Substitutions in an antibody Fv against a HIT domain protein

The target was a HIT domain-containing protein from a Candidatus Saccharibacteria bacterium.

Target sequence: METKNDGQDVVVLETQYWRASLVSDQRSLGRMFVTLLEHKESLSELNEAEFRDLLFVTKSLEGSLRETYQPTHFNWSCLMNNAVRDCQPTHVHWHLHPRYDREVIVNGETFIDGNDDKIPHHASPETLEIIRSDLVNNIPEDI

Starting Fv, with VH and VL each numbered sequentially: VH: QVQLVQSGAEVKKPGASVKVSCKASGYSIDKSTINWVRQAPGQGLEWMGLINIYLEIINYAQKLQGRVTMTTDTSTSTAYMELRSLRSDDTAVYYCARGPYNFYLIYWGQGTLVTVSS VL: DIQMTQSPSSLSASVGDRVTITCKASQNIDYRLGWYQQKPGKAPKRLIYSNYPDGSGVPSRFSGSGSGTEFTLTISNLQPEDFATYYCQQGSGNTWTFGQGTKLEIK

Folding the sequences together gives this model.
Amino acid sequence: METKNDGQDVVVLETQYWRASLVSDQRSLGRMFVTLLEHKESLSELNEAEFRDLLFVTKSLEGSLRETYQPTHFNWSCLMNNAVRDCQPTHVHWHLHPRYDREVIVNGETFIDGNDDKIPHHASPETLEIIRSDLVNNIPEDI
Amino acid sequence: QVQLVQSGAEVKKPGASVKVSCKASGYSIDKSTINWVRQAPGQGLEWMGLINIYLEIINYAQKLQGRVTMTTDTSTSTAYMELRSLRSDDTAVYYCARGPYNFYLIYWGQGTLVTVSS
Amino acid sequence: DIQMTQSPSSLSASVGDRVTITCKASQNIDYRLGWYQQKPGKAPKRLIYSNYPDGSGVPSRFSGSGSGTEFTLTISNLQPEDFATYYCQQGSGNTWTFGQGTKLEIK
């Protein structure tokens, strides 16, 4: 239910235009939303600065994930269909799914990427904070 | 670690210009957002503007539009703030600050006192 | 233009006290608020951004809370080195705006 500070996002990185936060469902370890800070409803509304900043974000997050958990690859998707289905405004955000060919253990919890995304793995709040802290500390200093 | 070292104190007459430098070590500043902040004696902090040459953005405080120019020289890892048409109320300590790169880390220069007096 | 209103303007307290400083934004800034400490003759030091401590060197007695338009800095178990001026700062959009400051003085 809770993120840090009563529903606050569990933030790994914030840049000029983007915020990357951990999703509580860690069915693939390090799963994040990367959300545009200014409200925009489609990628075609972004300006060049926002895309340049996204490139920086991808290097930062993928670098940190590689250093911390050694995923095999990264899936990025920009999906709006749930907001439309629920008759809510769309907002530009990316799903970042690191993928793995092995188990990873964090704070005694075992994370297994079975390629079946139907079974949630809600990390405990303590484990989620450990994931966040480790990723923050491993963001590359020179990109 | 990132260090921001600013140029030394300056004394200027009204109507002159001043250019304060801010040299970074340990990082390239071309991808960082550099903010400039000033503080008049006994007063609070006043944001002057920002520059990020990688993002190709420059934003100046409305109060300073037309009088301020911010630039960077990536070959020397140095940011510059030039304030023109100086007035006595521009007397302040001028700081450079590296904006959030990793949003949990922000660095400040040591400050540059600029005194504007006749 | 986002205005930041900070209260109180000054505050007297004793070592060991718990103090709170509030900051109100003129519009929703989500969690994008920083808290700064400044001692005389020194550059400001950011303690908290988005309710997270700014690095591992920030004592745990400093905590931030709030979102949207109202934010609080809490200092528990006040220490002698905590007597300073504190500023809130919004970093939403393309500008920064500082509150006017709160001077925390020893009683």

All structures and binding effects described here were computed, not measured.

Trial 1. VH F103P with VL Y31K was predicted to be affinity-neutral, so the starting design was retained. VH Phe103, in CDR-H3, had rested against target Val11, Leu13 and Glu14, whereas proline reached only Val11. VL Lys31 lost the tyrosine's contact with target Gln8. Neither aromatic ring appeared essential.

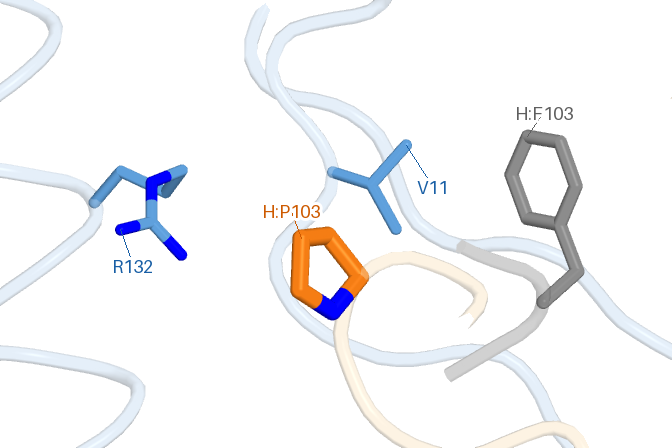
VH F103P near target Val11 and Arg132, with the old binder overlaid on the new pose (old side chain gray, new orange, target residues blue). Dashes in these pictures mark polar contacts in a single prediction; some don't hold up in repeat predictions, and the text doesn't count them.

Trial 2. The VH E56G/Y101N/Y104F variant was expected to lose much of its affinity and was discarded. The substitutions removed groups that had engaged the target's helices: the VH Glu56 carboxylate paired with Arg52, the VH Tyr101 ring against Phe56, and the VH Tyr104 hydroxyl bonded to Arg132. The variant could not be placed reliably, leaving the cause uncertain.

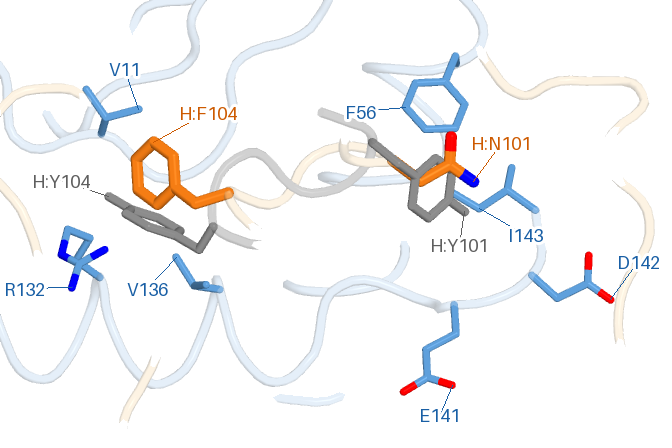
VH Y101N/Y104F overlaid on the earlier pose, near target Phe56, Arg132 and Val136.

Trial 3. For VH Y54L with VL R32V, the predicted binding outlook was strongly negative, and the pair was dropped. VH Tyr54, in CDR-H2, had lain against target Arg52 and hydrogen-bonded to its backbone. VL Arg32 had touched target Leu37, though near the like-charged Arg19. No dependable binding geometry emerged, and either substitution could have been responsible.

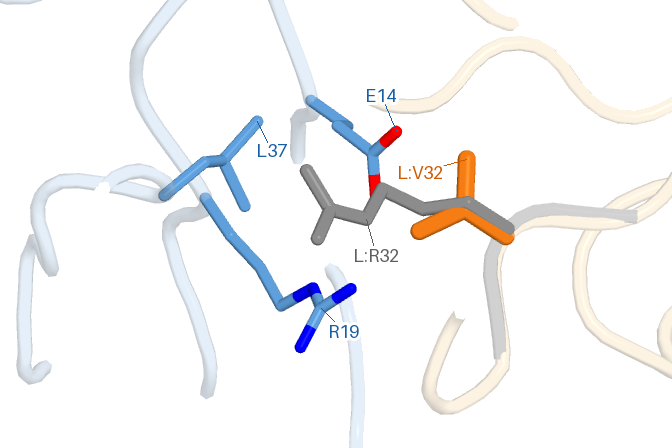
VL R32V overlaid on the earlier pose, beside target Glu14, Arg19 and Leu37.

Trial 4. Relative to the starting design, VH Y27G/F103P was predicted to bind about equally well and was not kept. VH Tyr27 had only grazed target Asp142, so glycine sacrificed little. VH Pro103 preserved contact with target Leu13 and Glu14, suggesting that a compact ring sufficed there.

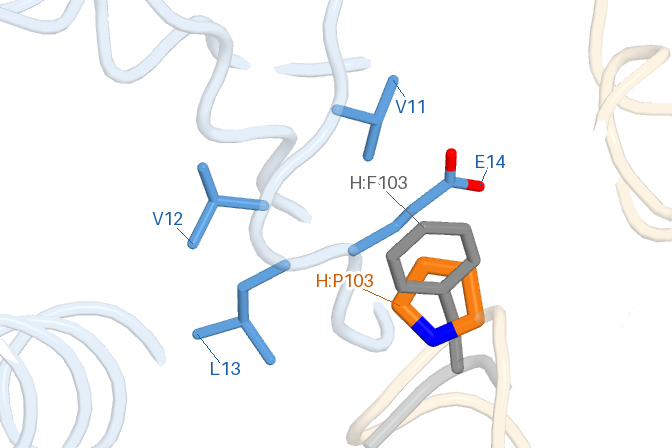
VH F103P beside target Val11, Val12, Leu13 and Glu14.

Trial 5. VH S32Y was introduced in CDR-H1, and the computed outcome was an improvement, making this the best design so far. Serine had made no persistent contact. Tyrosine lay against target Phe56 and Asp142 and hydrogen-bonded to the backbone of Glu141 and Ile143, while VH Ser28 gained bonds to Asp142. A long aromatic side chain with a polar tip apparently suited the space between the target's helix and C-terminal tail.

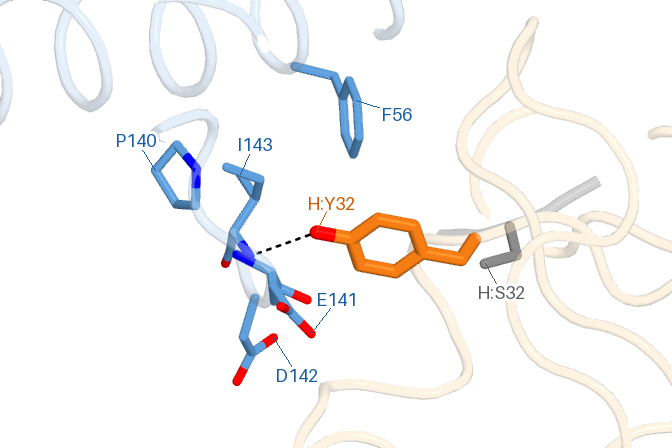
VH S32Y with target Phe56 and the segment from Pro140 to Ile143.

Trial 6. VH P100R/Y101N/I106K, in CDR-H3, was predicted to be affinity-enhancing and was carried forward. Unlike the proline, VH Arg100 engaged the target, forming a salt bridge with Glu141 and a hydrogen bond to the Val136 backbone. VH Arg98 also paired with Glu141. VH Asn101 gave up target Phe56 and only brushed Glu14, while VH position 106 remained out of contact. Charge complementarity with the acidic tail was a plausible explanation, although no substitution was tested alone.

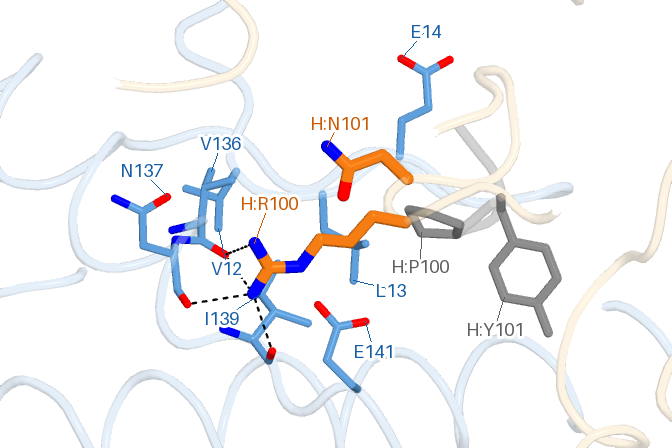
VH P100R/Y101N near target Glu14, Val136 and Glu141, with the old binder overlaid on the new pose.

Trial 7. The variant combining VH G26D/Y32T with VL Y52H was expected to lose considerable affinity and was rejected. VH Thr32 lost the tyrosine's hold on target Phe56 and the tail, and VH Asp26 brought negative charge near target Glu141. VL His52 exchanged hydrogen bonds to the backbone of target Asp9 and Val11 for bonds to Glu129 and Arg132. Given trial 5, losing VH Tyr32 probably contributed.

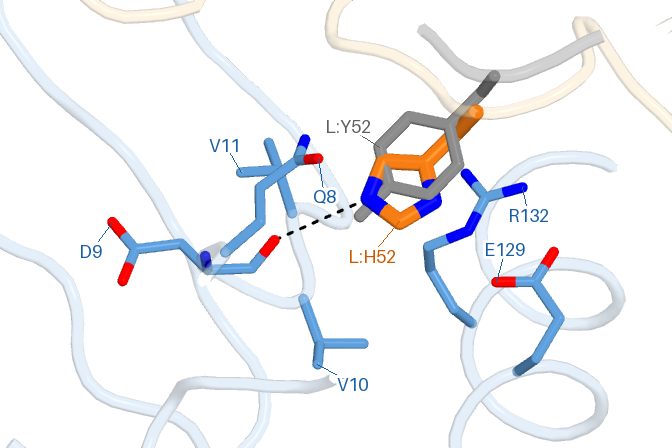
VL Y52H among target Asp9, Val11, Glu129 and Arg132.

Trial 8. For VH L55V/N102L with VL N51L, the modelled binding outlook was negative, and the set was discarded. VH Val55 lost the leucine's contact with target Arg52 but reached Tyr17. VH Leu102 gained a backbone hydrogen bond to target Glu14 and contact with Thr15 and Gln16. VL Leu51 lost the asparagine's hydrogen bond to target Gln8. These mixed changes did not clearly explain the decline.

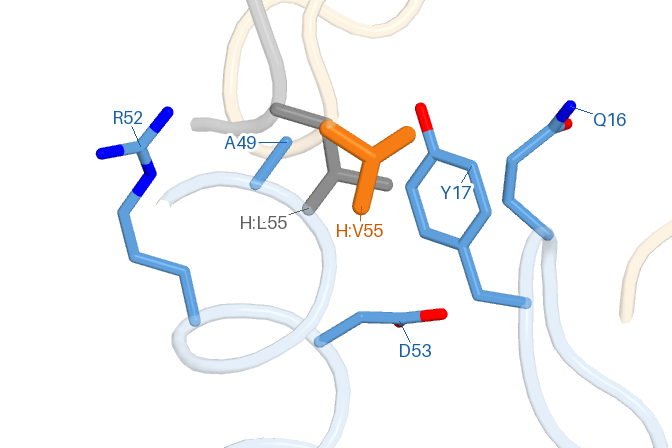
VH L55V near target Gln16, Tyr17, Arg52 and Asp53.

Trial 9. Compared with the best design so far, VH Y54M/R100K/F103P was predicted to bind about the same and was not adopted. VH Met54 maintained contact with target Arg52 and added Phe56. VH Lys100 kept the salt bridge to target Glu141 without the bond to Val136, suggesting that charge mattered most. VH Pro103 shed most of the phenylalanine's contacts, merely skimming target Glu14.

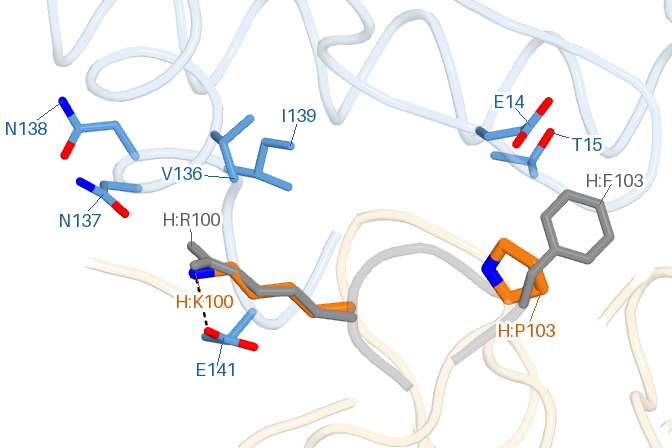
VH R100K/F103P with target Glu14, Val136 and Glu141.

Trial 10. VH Y32M/E56Y/R100T was introduced, and the computed outcome was a decline, so it was dropped. VH Met32 lacked the hydroxyl to bond with the target's tail, and VH Thr100 lost the salt bridge to target Glu141. VH Tyr56 still touched target Arg52 and bonded to Glu48, but offered no charge. Weaker anchoring of the tail was a likely contributor.

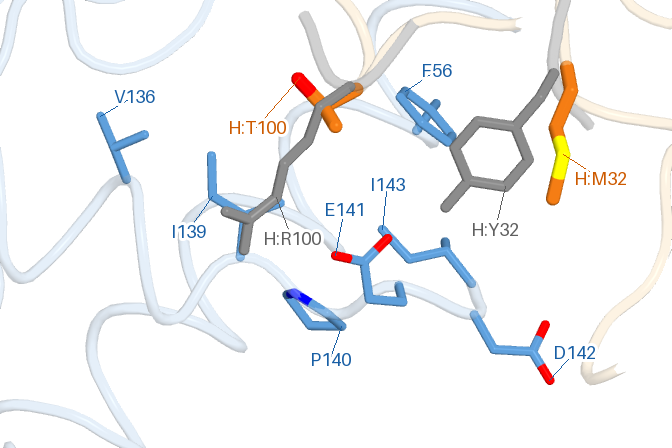
VH Y32M/R100T near target Phe56, Val136 and Glu141.

Trial 11. VH G99I/R100K with VL Y31K was predicted to be affinity-neutral and was set aside. VH position 99 stayed clear of the target, and VL Lys31 replaced the ring's contact with target Gln8 by a hydrogen bond. VH Lys100 again preserved the salt bridge to target Glu141, consistent with either basic residue serving there.

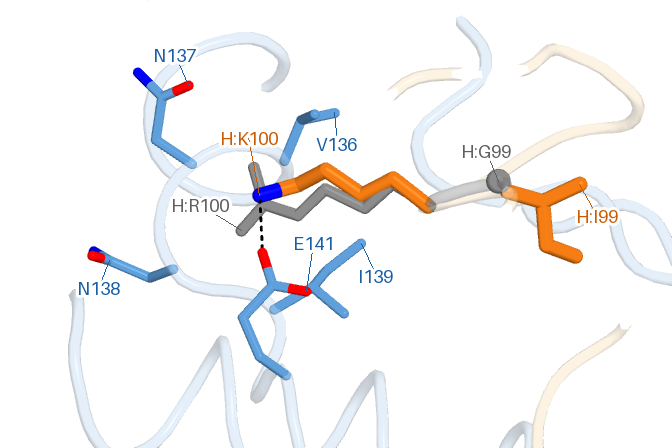
VH G99I/R100K beside target Val136, Ile139 and Glu141.

Trial 12. The VH S28N variant was expected to keep about the same affinity and was not retained. The serine's side-chain hydrogen bond to target Asp142 disappeared, but the bond from the VH backbone persisted. The hydroxyl therefore seemed dispensable.

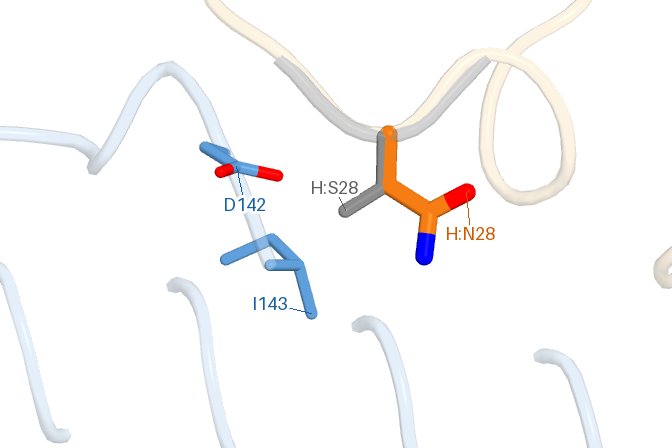
VH S28N beside target Asp142 and Ile143.

Trial 13. For VH F103P/Y104L, the predicted binding outlook was positive, and this became the best design so far. Proline relinquished contact with target Thr15, Gln16 and Leu37, and neither residue at VH 104 engaged the target steadily. Nearby, VH Asn101 gained a backbone-to-backbone hydrogen bond with target Glu14 and contact with Val136. The benefit may have come indirectly, from a reshaped CDR-H3. F103P had previously appeared only in neutral combinations and could not be credited alone.

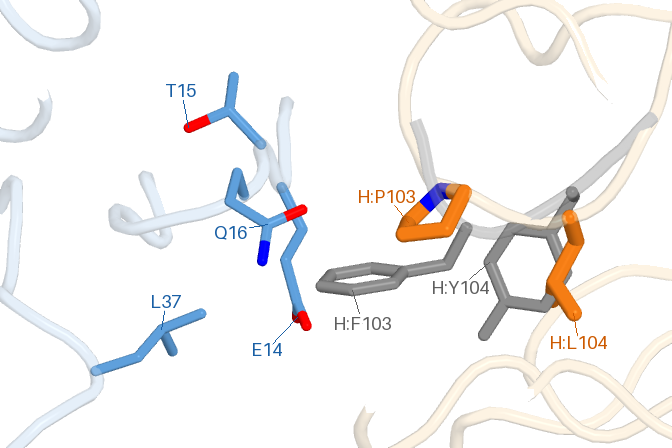
VH F103P/Y104L near target Glu14, Thr15, Gln16 and Leu37.

Trial 14. Relative to the best design so far, VH S28A/Y54F was predicted to bind similarly and was not kept. VH Ala28 retained the backbone bond to target Asp142. VH Phe54 lost the hydrogen bonds to target Arg52 but still lay against it, suggesting that this surface contact mattered more than the hydroxyl.

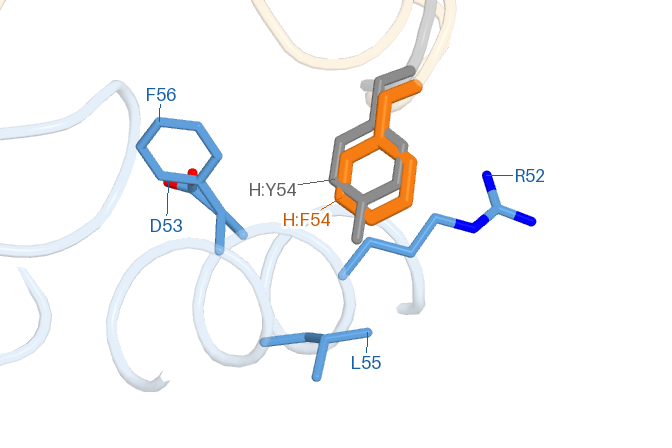
VH Y54F with target Arg52, Asp53, Leu55 and Phe56.

Trial 15. VH Y54S/R98Y was introduced, and the computed outcome was a steep decline, so it was rejected. The small VH Ser54 scarcely reached target Arg52, and VH Tyr98 lost the salt bridge to target Glu141. VH Ser28 and Tyr32 also disengaged from target Asp142. Both the helix and tail contacts suffered, and their contributions could not be separated.

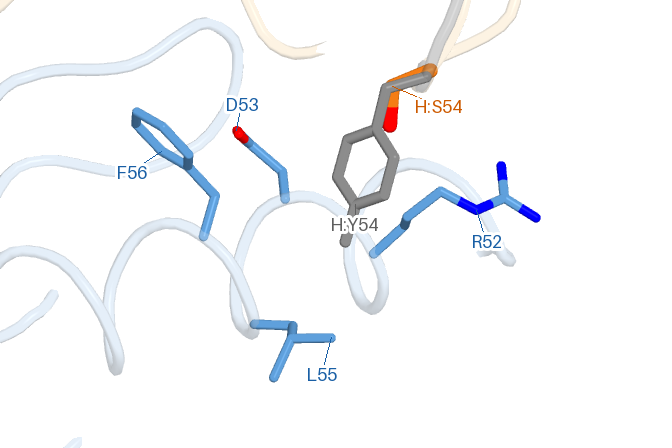
VH Y54S with target Arg52, Asp53, Leu55 and Phe56.

Trial 16. VH N102R/Y107D was predicted to be affinity-reducing and was discarded. VH Arg102, like the asparagine, made only glancing contacts around target Glu14. VH Tyr107 had touched and hydrogen-bonded to target Glu141, whereas aspartate set a like charge beside it. Repulsion probably contributed.

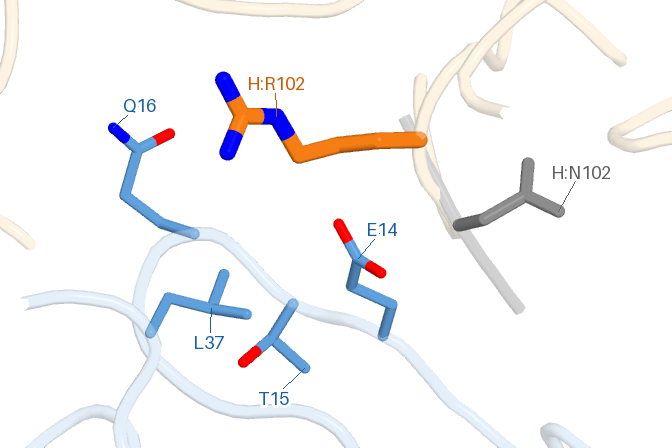
VH N102R near target Glu14, Thr15, Gln16 and Leu37.

The best design overall came from trial 13. It carried VH S32Y/P100R/Y101N/F103P/Y104L/I106K with an unchanged VL, and was predicted, with a confidently modelled interface, to bind far better than the starting design.

Final sequence: VH: QVQLVQSGAEVKKPGASVKVSCKASGYSIDKYTINWVRQAPGQGLEWMGLINIYLEIINYAQKLQGRVTMTTDTSTSTAYMELRSLRSDDTAVYYCARGRNNPLLKYWGQGTLVTVSS VL: DIQMTQSPSSLSASVGDRVTITCKASQNIDYRLGWYQQKPGKAPKRLIYSNYPDGSGVPSRFSGSGSGTEFTLTISNLQPEDFATYYCQQGSGNTWTFGQGTKLEIK

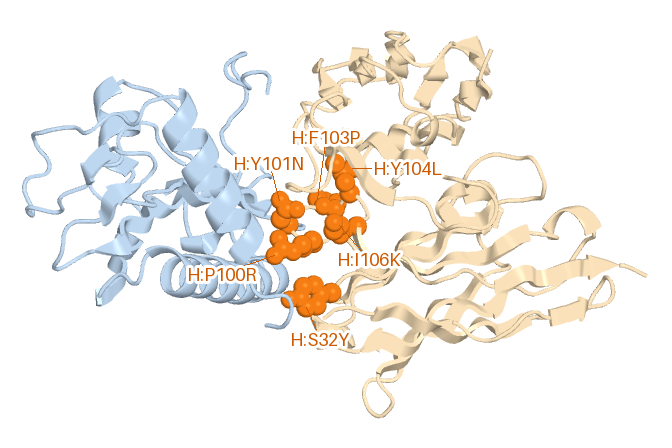
The final complex, with the target pale blue, the binder pale orange and the substituted side chains as orange spheres.

The predictions favored a binder that gripped the target's acidic tail. This called for tyrosine at VH 32, spanning target Phe56 and the tail backbone, and for arginine at VH 98, arginine or lysine at VH 100 and tyrosine at VH 107 around target Glu141. At target Arg52, they favored tyrosine, phenylalanine or methionine at VH 54, accompanied by VH Leu55 and the salt bridge from VH Glu56. VH Asn101 bonded to the target Glu14 backbone when followed by VH Pro103 and Leu104, while VL Tyr52 held the target's N-terminal region. VH 28 tolerated change because it bonded through its backbone.

Changes to avoid, inferred from combined substitutions, were acidic residues near target Glu141, loss of the ring at VH 32, loss of charge at VH 56, 98 or 100, and serine or leucine at VH 54.